# Side-chain recognition between a nanobody and chorismate mutase

The target is a bacterial chorismate mutase: MASPEDCKSLQDVRREIDALDEEIIRLLGRRAGYVHAAARFKTSEEHVAAPDRQAAMMKVRRAWAEREGLSPDVIEDVYRRLVAYFIEREMREWQSPDRAR

The starting binder is a nanobody (VHH): EVQLVESGGRLVRTGGSLRLSCAASGSISSFDIIGWFRQAPGKEREVVALIFPPIDSTWHADFVKGRFTISRDNAKNTVYLQMNSLKPEDTAVYYCAAYTLVRPGEYWGQGTQVTVSS

Predicted complex (target, then binder):
């Protein structure tokens, strides 16, 4: 993977960004798998709301953002949206016909 | 400090309709989850329907199977539960609840009684 300093054109930069975005999405899909696996060890009430544990995780994500030179506020907003999406997915699967049976 | 105030609960006949309202003292978009729970006497509280403001999505429990619809009006900072085809089994106190995940908060209204008669 080329560093930003190695790019010779805007097309080179775009190609590297596309590759990074593909990897980010792949990692999010992998994360979704682990969130789903964790659901097998929790009650349905723990699936819906776990605000204390989520707050602790957000503190860590903010610290990681600072380490990477990113805004903690911006990264937190992104992560809040991702967490809400994963909770919503788990609620749909919790109510699925397979689970209801 | 966030306040949630439910209204609209009353006695209705089986097959009837009712709309519940939940007025929030602050912006609804500030919550990560907001929605409706219910508790019948002697039973555990259960989730009825949710809105996920960050992804603009809704979720409904299977036992309301298209009979109930959650919605919101951001201008009025109000969440609604439209309840159609009501059954005696829907008799419960209905609570509005909201959660913030980052600065953890769990907010509950006082509840509104819905009674469905035969």
């Amino acid at each position: 993977m080329a560093s930003p300093e190695d790019c010779k054109s805007l097309q080179d930069v775009r190609r590297e960004i596309d590759a990074l975005d593909e990897e980010i999405i792949r990692l999010l899909g992998r994360r979704a798998g682990y969130v789903h696996a964790a659901a097998r060890f929790k009650t349905s009430e723990e699936h819906v709301a776990a605000p204390d544990r989520q707050a602790a995780m957000m503190k860590v994500r903010r610290a990681w953002a600072e380490r990477e030179g990113l805004s903690p506020d911006v990264i937190e907003d992104v992560y809040r949206r991702l967490v809400a999406y994963f909770i919503e997915r788990e609620m749909r699967e919790w109510q699925s016909p397979d689970r209801a049976r | 400090e966030v306040q949630l105030v439910e209204s609209g609960g009353r006695l209705v006949r089986t097959g009837g309709s009712l709309r519940l309202s939940c007025a929030a003292s602050g912006s609804i978009s500030s919550f990560d989850i907001i929605g409706w729970f219910r508790q019948a006497p002697g039973k555990e509280r259960e989730v009825v329907a949710l809105i996920f403001p960050p992804i603009d999505s809704t979720w409904h429990a299977d036992f309301v199977k298209g009979r109930f619809t959650i919605s919101r009006d951001n201008a009025k900072n109000t969440v609604y539960l439209q309840m159609n085809s009501l059954k005696p089994e829907d008799t419960a106190v209905y609570y509005c609840a909201a959660y913030t995940l980052v600065r953890p908060g769990e907010y509950w209204g006082q509840g509104t009684q819905v009674t469905v008669s035969s």

The site is mostly helical, with one stretch of the target running from E45 to M58 and another from E76 to Q95. Nonpolar target residues such as V48, A84, I87 and M91 lie among charged ones, including R80, R81 and E88. The binder's CDR3 loop mainly faces the first stretch, and CDR1 and CDR2 the second. Residues are numbered sequentially along each chain, not by an antibody scheme.

All structures and effects described here come from computation, and none from experiment. Each variant is made from, and compared with, the best design so far, called the parent.

1. L50M in CDR2 is combined with L101N in CDR3, and predicted affinity falls sharply. In the parent, L50 only grazes target V48 and M91, while L101 rests against target Q54 and V83. The variant cannot be placed reliably on the target. A polar amide may be a poor substitute for leucine at 101, but the two effects cannot be separated.

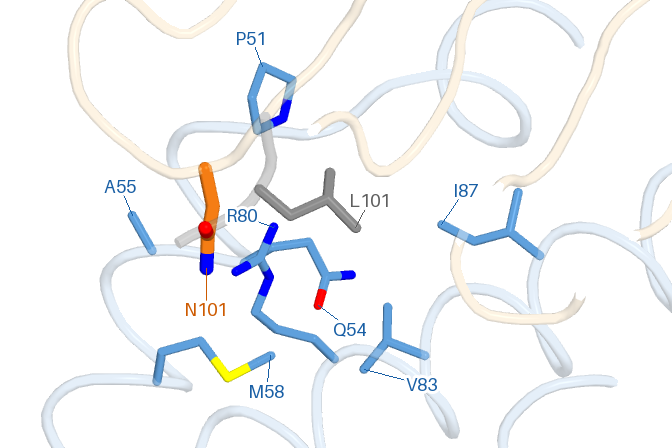
L101N is laid onto the parent's pose near target Q54, V83 and I87, with the old side chain gray, the new one orange and the target's residues blue. Dashes in these pictures mark polar contacts in a single prediction; a bond that most other predictions lack is treated as absent in the text.

2. L50V in CDR2 with P104G in CDR3 comes out ahead in the prediction. V50 settles against target M91, which leucine only brushed, while G104 gives up proline's packing on target A55. Binder F37 and R45 now meet target E45, and binder V47 gains a backbone hydrogen bond to target S44, although binder L101 leaves target V83. The smaller residues may let the framework sit closer, but neither can be credited alone. Both are carried forward.

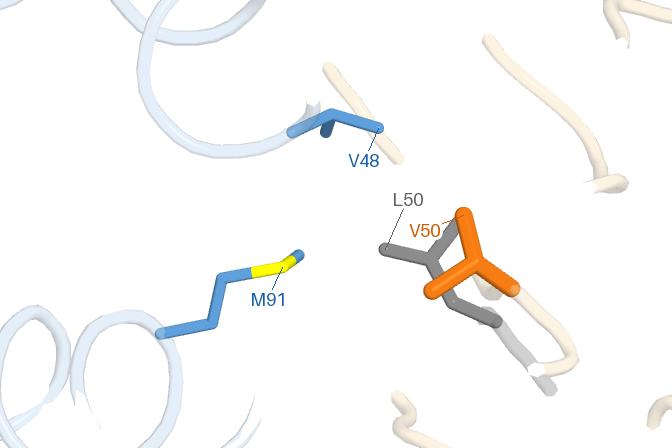
L50V is shown beside target V48 and M91.

3. The CDR1 replacement S29N is predicted to strengthen binding. S29 makes a backbone hydrogen bond to target R80, whereas N29 scarcely reaches it. Binder R45 also loses its packing on target E45, and binder V47 its bond to target S44. These losses do not explain the gain. The variant becomes the parent.

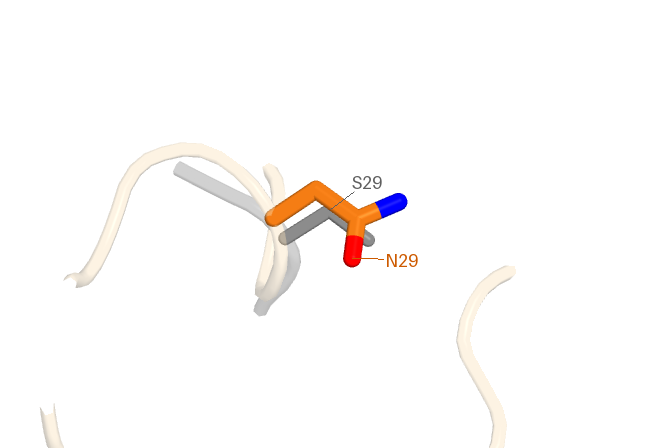
S29N is shown with no target residue close enough to draw.

4. Together, F52Y in CDR2 and R103Y in CDR3 are expected to reduce affinity greatly. F52 lies against target A84, I87 and E88, while R103 has only a glancing contact with target A55. No dependable pose emerges for the variant. The snug site around F52 may have no room for a hydroxyl, though the change at 103 could also be responsible.

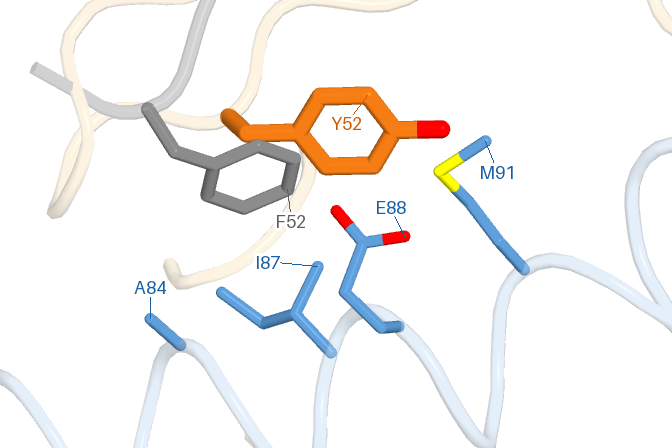
F52Y is shown among target A84, I87, E88 and M91.

5. With Y99H in CDR3, predicted affinity falls steeply. The tyrosine spans target V48, A49 and P51, and the histidine variant has no trustworthy pose. Imidazole, although aromatic, appears unable to stand in for the phenol ring on this nonpolar patch.

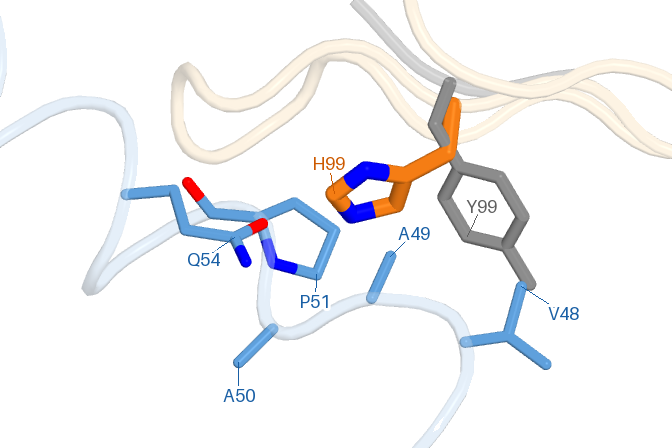
Y99H is overlaid on the parent's pose beside target V48, A49 and P51.

6. T100N in CDR3 is expected to enhance affinity. Threonine has no persistent contact with the target, and asparagine just reaches target P51. The neighboring binder residue L101 now packs against that proline, so the benefit may be indirect, through the shape of the loop. N100 is retained in the new parent.

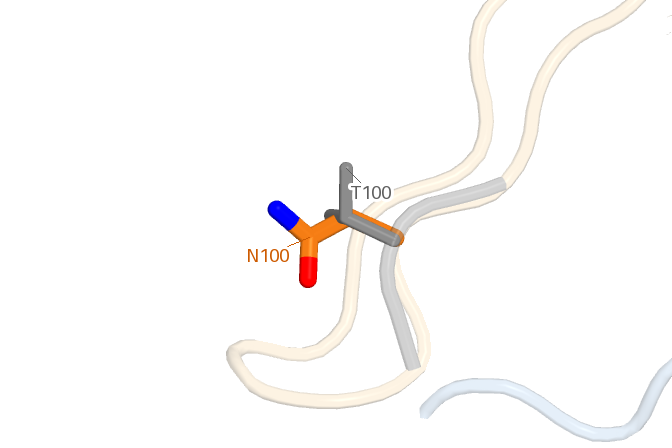
T100N is shown with no target residue in drawing range.

7. E106F in CDR3 comes out far behind in the prediction. It removes a negative charge near target E45 and puts a ring against target V48 and A49, both seemingly favorable changes. However, binder Y99 shifts from target V48 to Q54, and binder L101 trades target P51 and a backbone hydrogen bond with A55 for target M58 and R80. The new ring probably displaces neighbors that were better placed before.

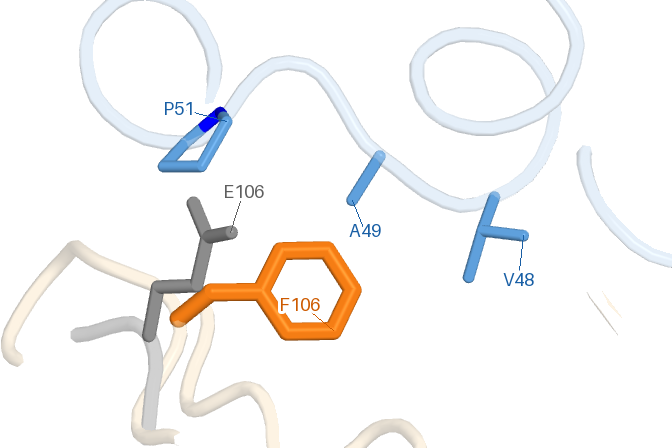
E106F is shown with target V48, A49 and P51.

8. Pairing D32N in CDR1 with Y99R in CDR3 is predicted to weaken binding severely. D32N removes the charge behind a salt bridge to target R80, and Y99R brings a charge to the nonpolar patch of target V48, A49 and P51. Either could be costly, and the variant gives no reliable pose to examine.

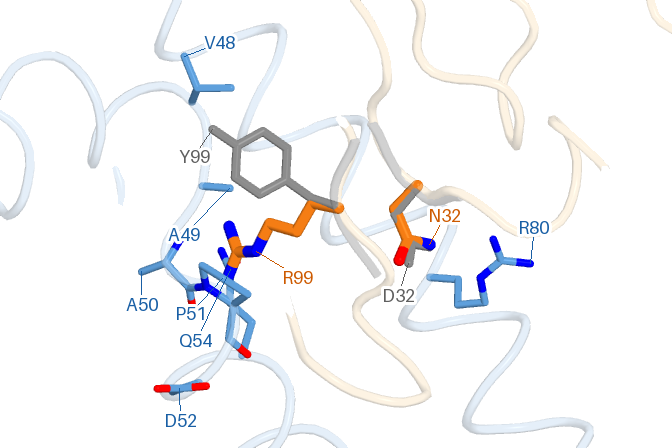
Y99R and D32N are laid onto the parent's pose near target V48, A49, P51 and R80.

9. Predicted affinity falls with Y99N. Asparagine keeps the contact with target P51 but not those with V48 and A49, and new packing of binder W108 on target E45 does not compensate. Tyrosine's broad coverage seems to matter, although size cannot be the whole explanation, since the larger histidine fares worse than asparagine.

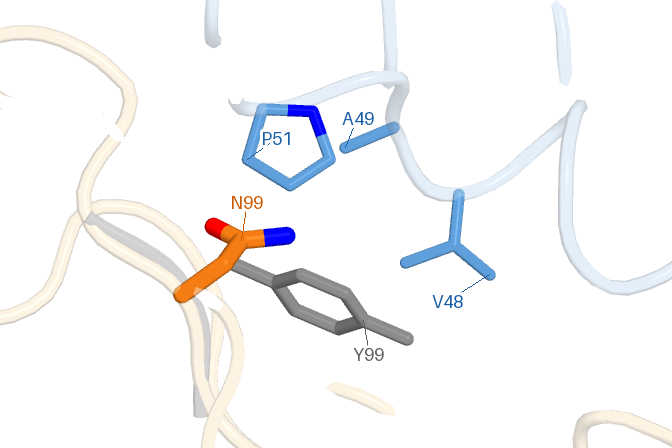
Y99N is shown against target V48, A49 and P51.

10. I33A in CDR1 is expected to reduce affinity. Isoleucine bridges target V48 and I87, one from each stretch of the site, while alanine hardly reaches V48. Binder L101 also moves to target A49 and V83, losing its hold on target P51 and A55. The shortened side chain probably leaves a hollow in the interface.

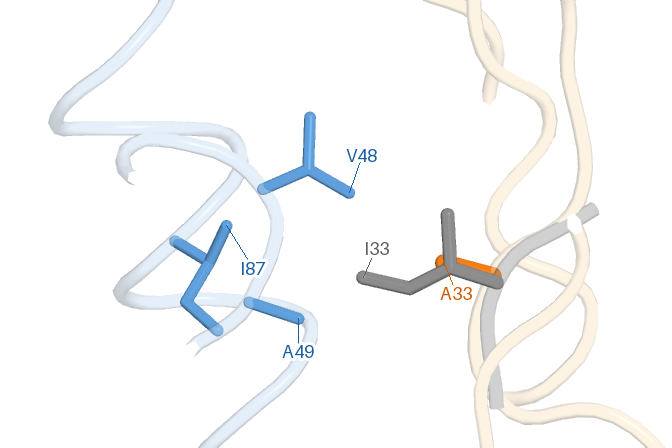
I33A is shown near target V48, A49 and I87.

11. The CDR3 pair Y99L and V102N lands far behind the parent in the prediction. L99 merely skims target V48 and A50, in place of tyrosine's broad packing. N102 gains a hydrogen bond to target E76 but loses valine's contacts with target M58 and R80. The new bond apparently cannot repay the lost packing, though each replacement's share is unknown.

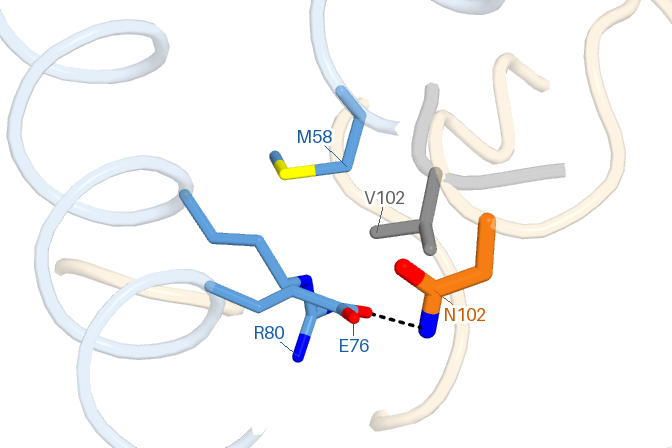
V102N is shown with target M58, E76 and R80.

12. I55L in CDR2 leaves predicted affinity essentially unchanged. Leucine still touches target A84 and E88 and exchanges target R81 for Y85, while binder F52 loses target A84. The position seems to accept either isomer, and the parent keeps isoleucine.

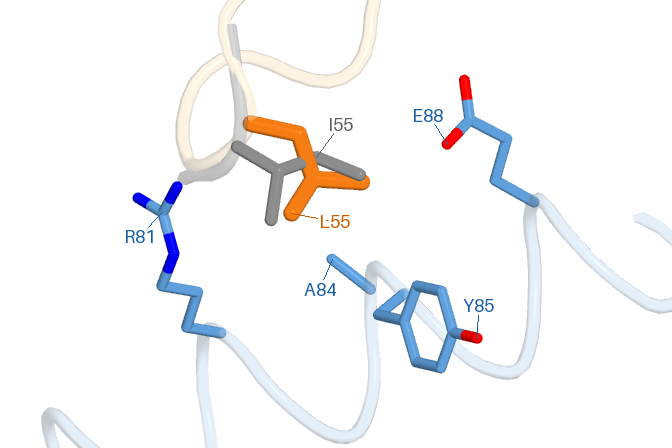
I55L is shown among target R81, A84, Y85 and E88.

13. G105S in CDR3 comes out about level in the prediction. Both residues make only faint contact with target P51. Binder E106 no longer lies near the like charge of target E45, but this brings no evident benefit, and the replacement is not adopted.

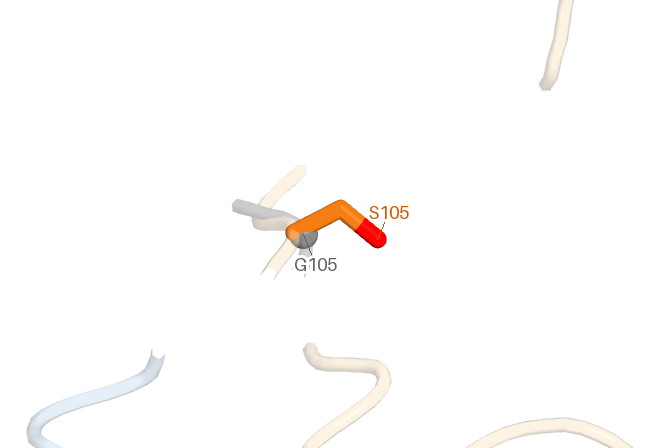
G105S is shown without target residues, none being near enough.

14. When Y99L is joined by G104N in CDR3, predicted affinity falls a long way. L99 holds target P51 but releases V48 and A49. N104 presses on target A55, which glycine only grazed, while binder V102 loses target M58 and R80. Both variants containing Y99L do poorly, which points to the missing tyrosine without isolating it.

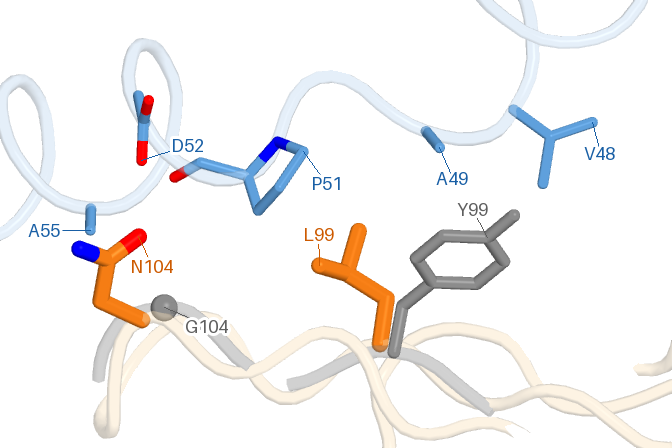
Y99L and G104N are shown with target V48, A49, P51 and A55.

15. P54E in CDR2 is predicted to weaken binding. Glutamate forms a salt bridge with target R81, but gives up proline's backbone hydrogen bond to it and the packing on target R80 and A84. Binder F31, F52 and I55 lose contacts with this same patch. Despite gains elsewhere, the fit of the rigid proline appears to be worth more than an ion pair.

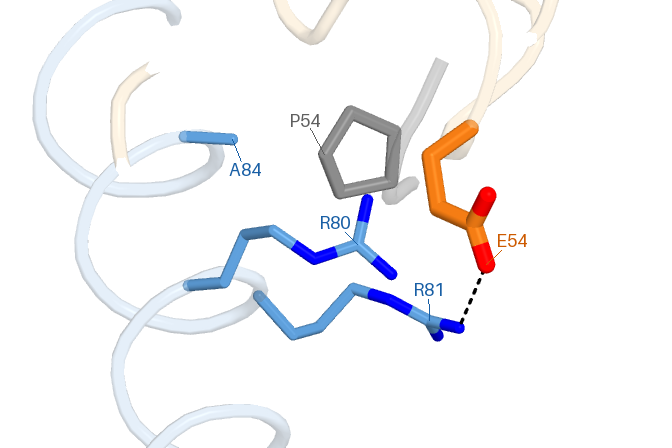
P54E is shown beside target R80, R81 and A84.

16. F31T in CDR1 is expected to reduce affinity drastically. F31 makes a backbone hydrogen bond to target R80, which threonine could in principle keep, yet the variant has no credible pose. The contact does not explain this result; the ring may support the conformation of the loop.

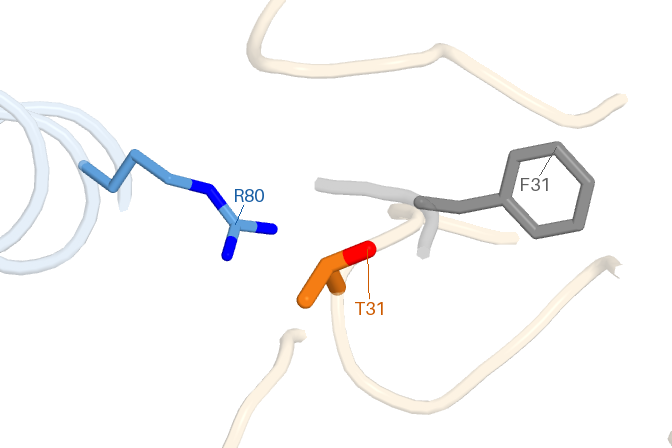
F31T is overlaid on the parent's pose next to target R80.

17. T58I in CDR2 makes no appreciable difference to predicted affinity. The hydrogen bond to target R92 survives, presumably because it uses the backbone, although binder F37 loses its packing on target E45. The parent stays as it is.

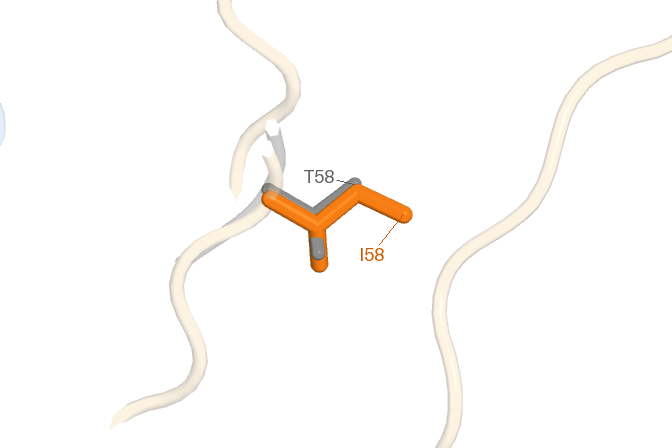
T58I is shown with no target residue near enough to include.

18. S30E in CDR1 with I55M in CDR2 comes out behind in the prediction. E30, like serine, stays at the fringe of target R80 and forms no salt bridge. M55 adds target Y85 to isoleucine's contacts, while binder F52 loses target A84. Similar shifts accompany the neutral I55L, so the contacts leave the cause unclear.

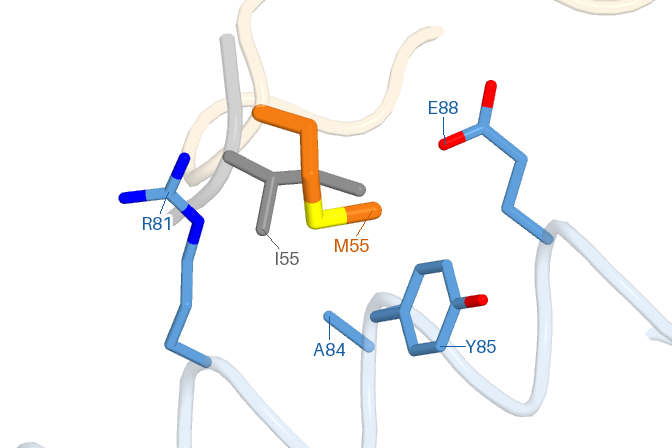
I55M is shown with target R81, A84, Y85 and E88.

19. P54V in CDR2 and L101V in CDR3 are together predicted to weaken binding greatly. V54 keeps the contacts with target R81 but loses R80 and A84. V101 retains target Q54 but loses P51 and the backbone bond with A55, and binder F31 loses its bond to target R80. Both replacements seem to loosen the fit, and added framework contacts do not make up for it.

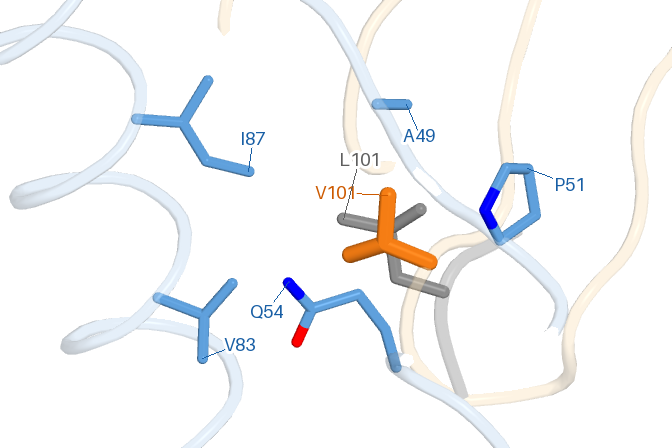
L101V is shown near target P51, Q54 and V83.

The best design is variant 6, which carries S29N, L50V, T100N and P104G and comes out far ahead of the start in the prediction. Its interface is modelled with confidence.

Its sequence is: EVQLVESGGRLVRTGGSLRLSCAASGSINSFDIIGWFRQAPGKEREVVAVIFPPIDSTWHADFVKGRFTISRDNAKNTVYLQMNSLKPEDTAVYYCAAYNLVRGGEYWGQGTQVTVSS

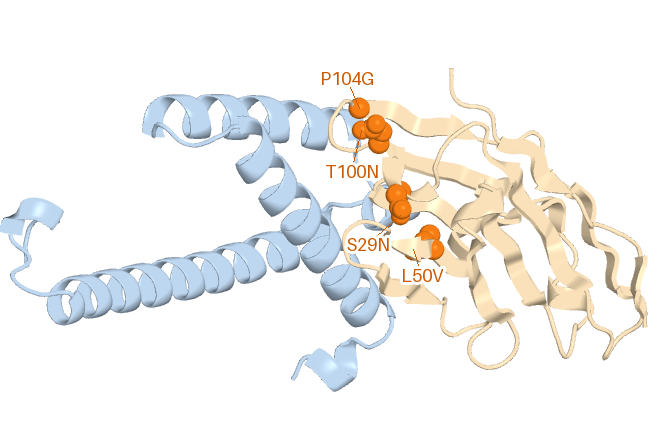
The whole final complex is shown with the target pale blue, the binder pale orange and the side chains that differ from the start as orange spheres.

The predictions favor a binder that covers the nonpolar surface of both stretches. Tyrosine at binder position 99 suits target V48, A49 and P51, and every variant lacking it falls behind. Binder position 33 benefits from an aliphatic side chain long enough to span target V48 and I87. Binder F52, L101 and V102 supply further hydrophobic packing, though each is varied only alongside another replacement. Binder W59, never varied, covers target M91 and W94.

Around target R80, R81 and A84, the favored binder has phenylalanine at 31, proline at 54 and isoleucine or leucine at 55. It also keeps aspartate at 32 for the salt bridge, whose value is not isolated. Valine at 50 with glycine at 104, and asparagine at 29 and 100, improve predicted affinity while making little direct contact.

The predictions argue against shortening the packed side chains or making them polar, and against a bulky ring at binder position 106. In these models, a new salt bridge, hydrogen bond or nonpolar contact does not pay when it disrupts the fit around target V48, P51 and R80.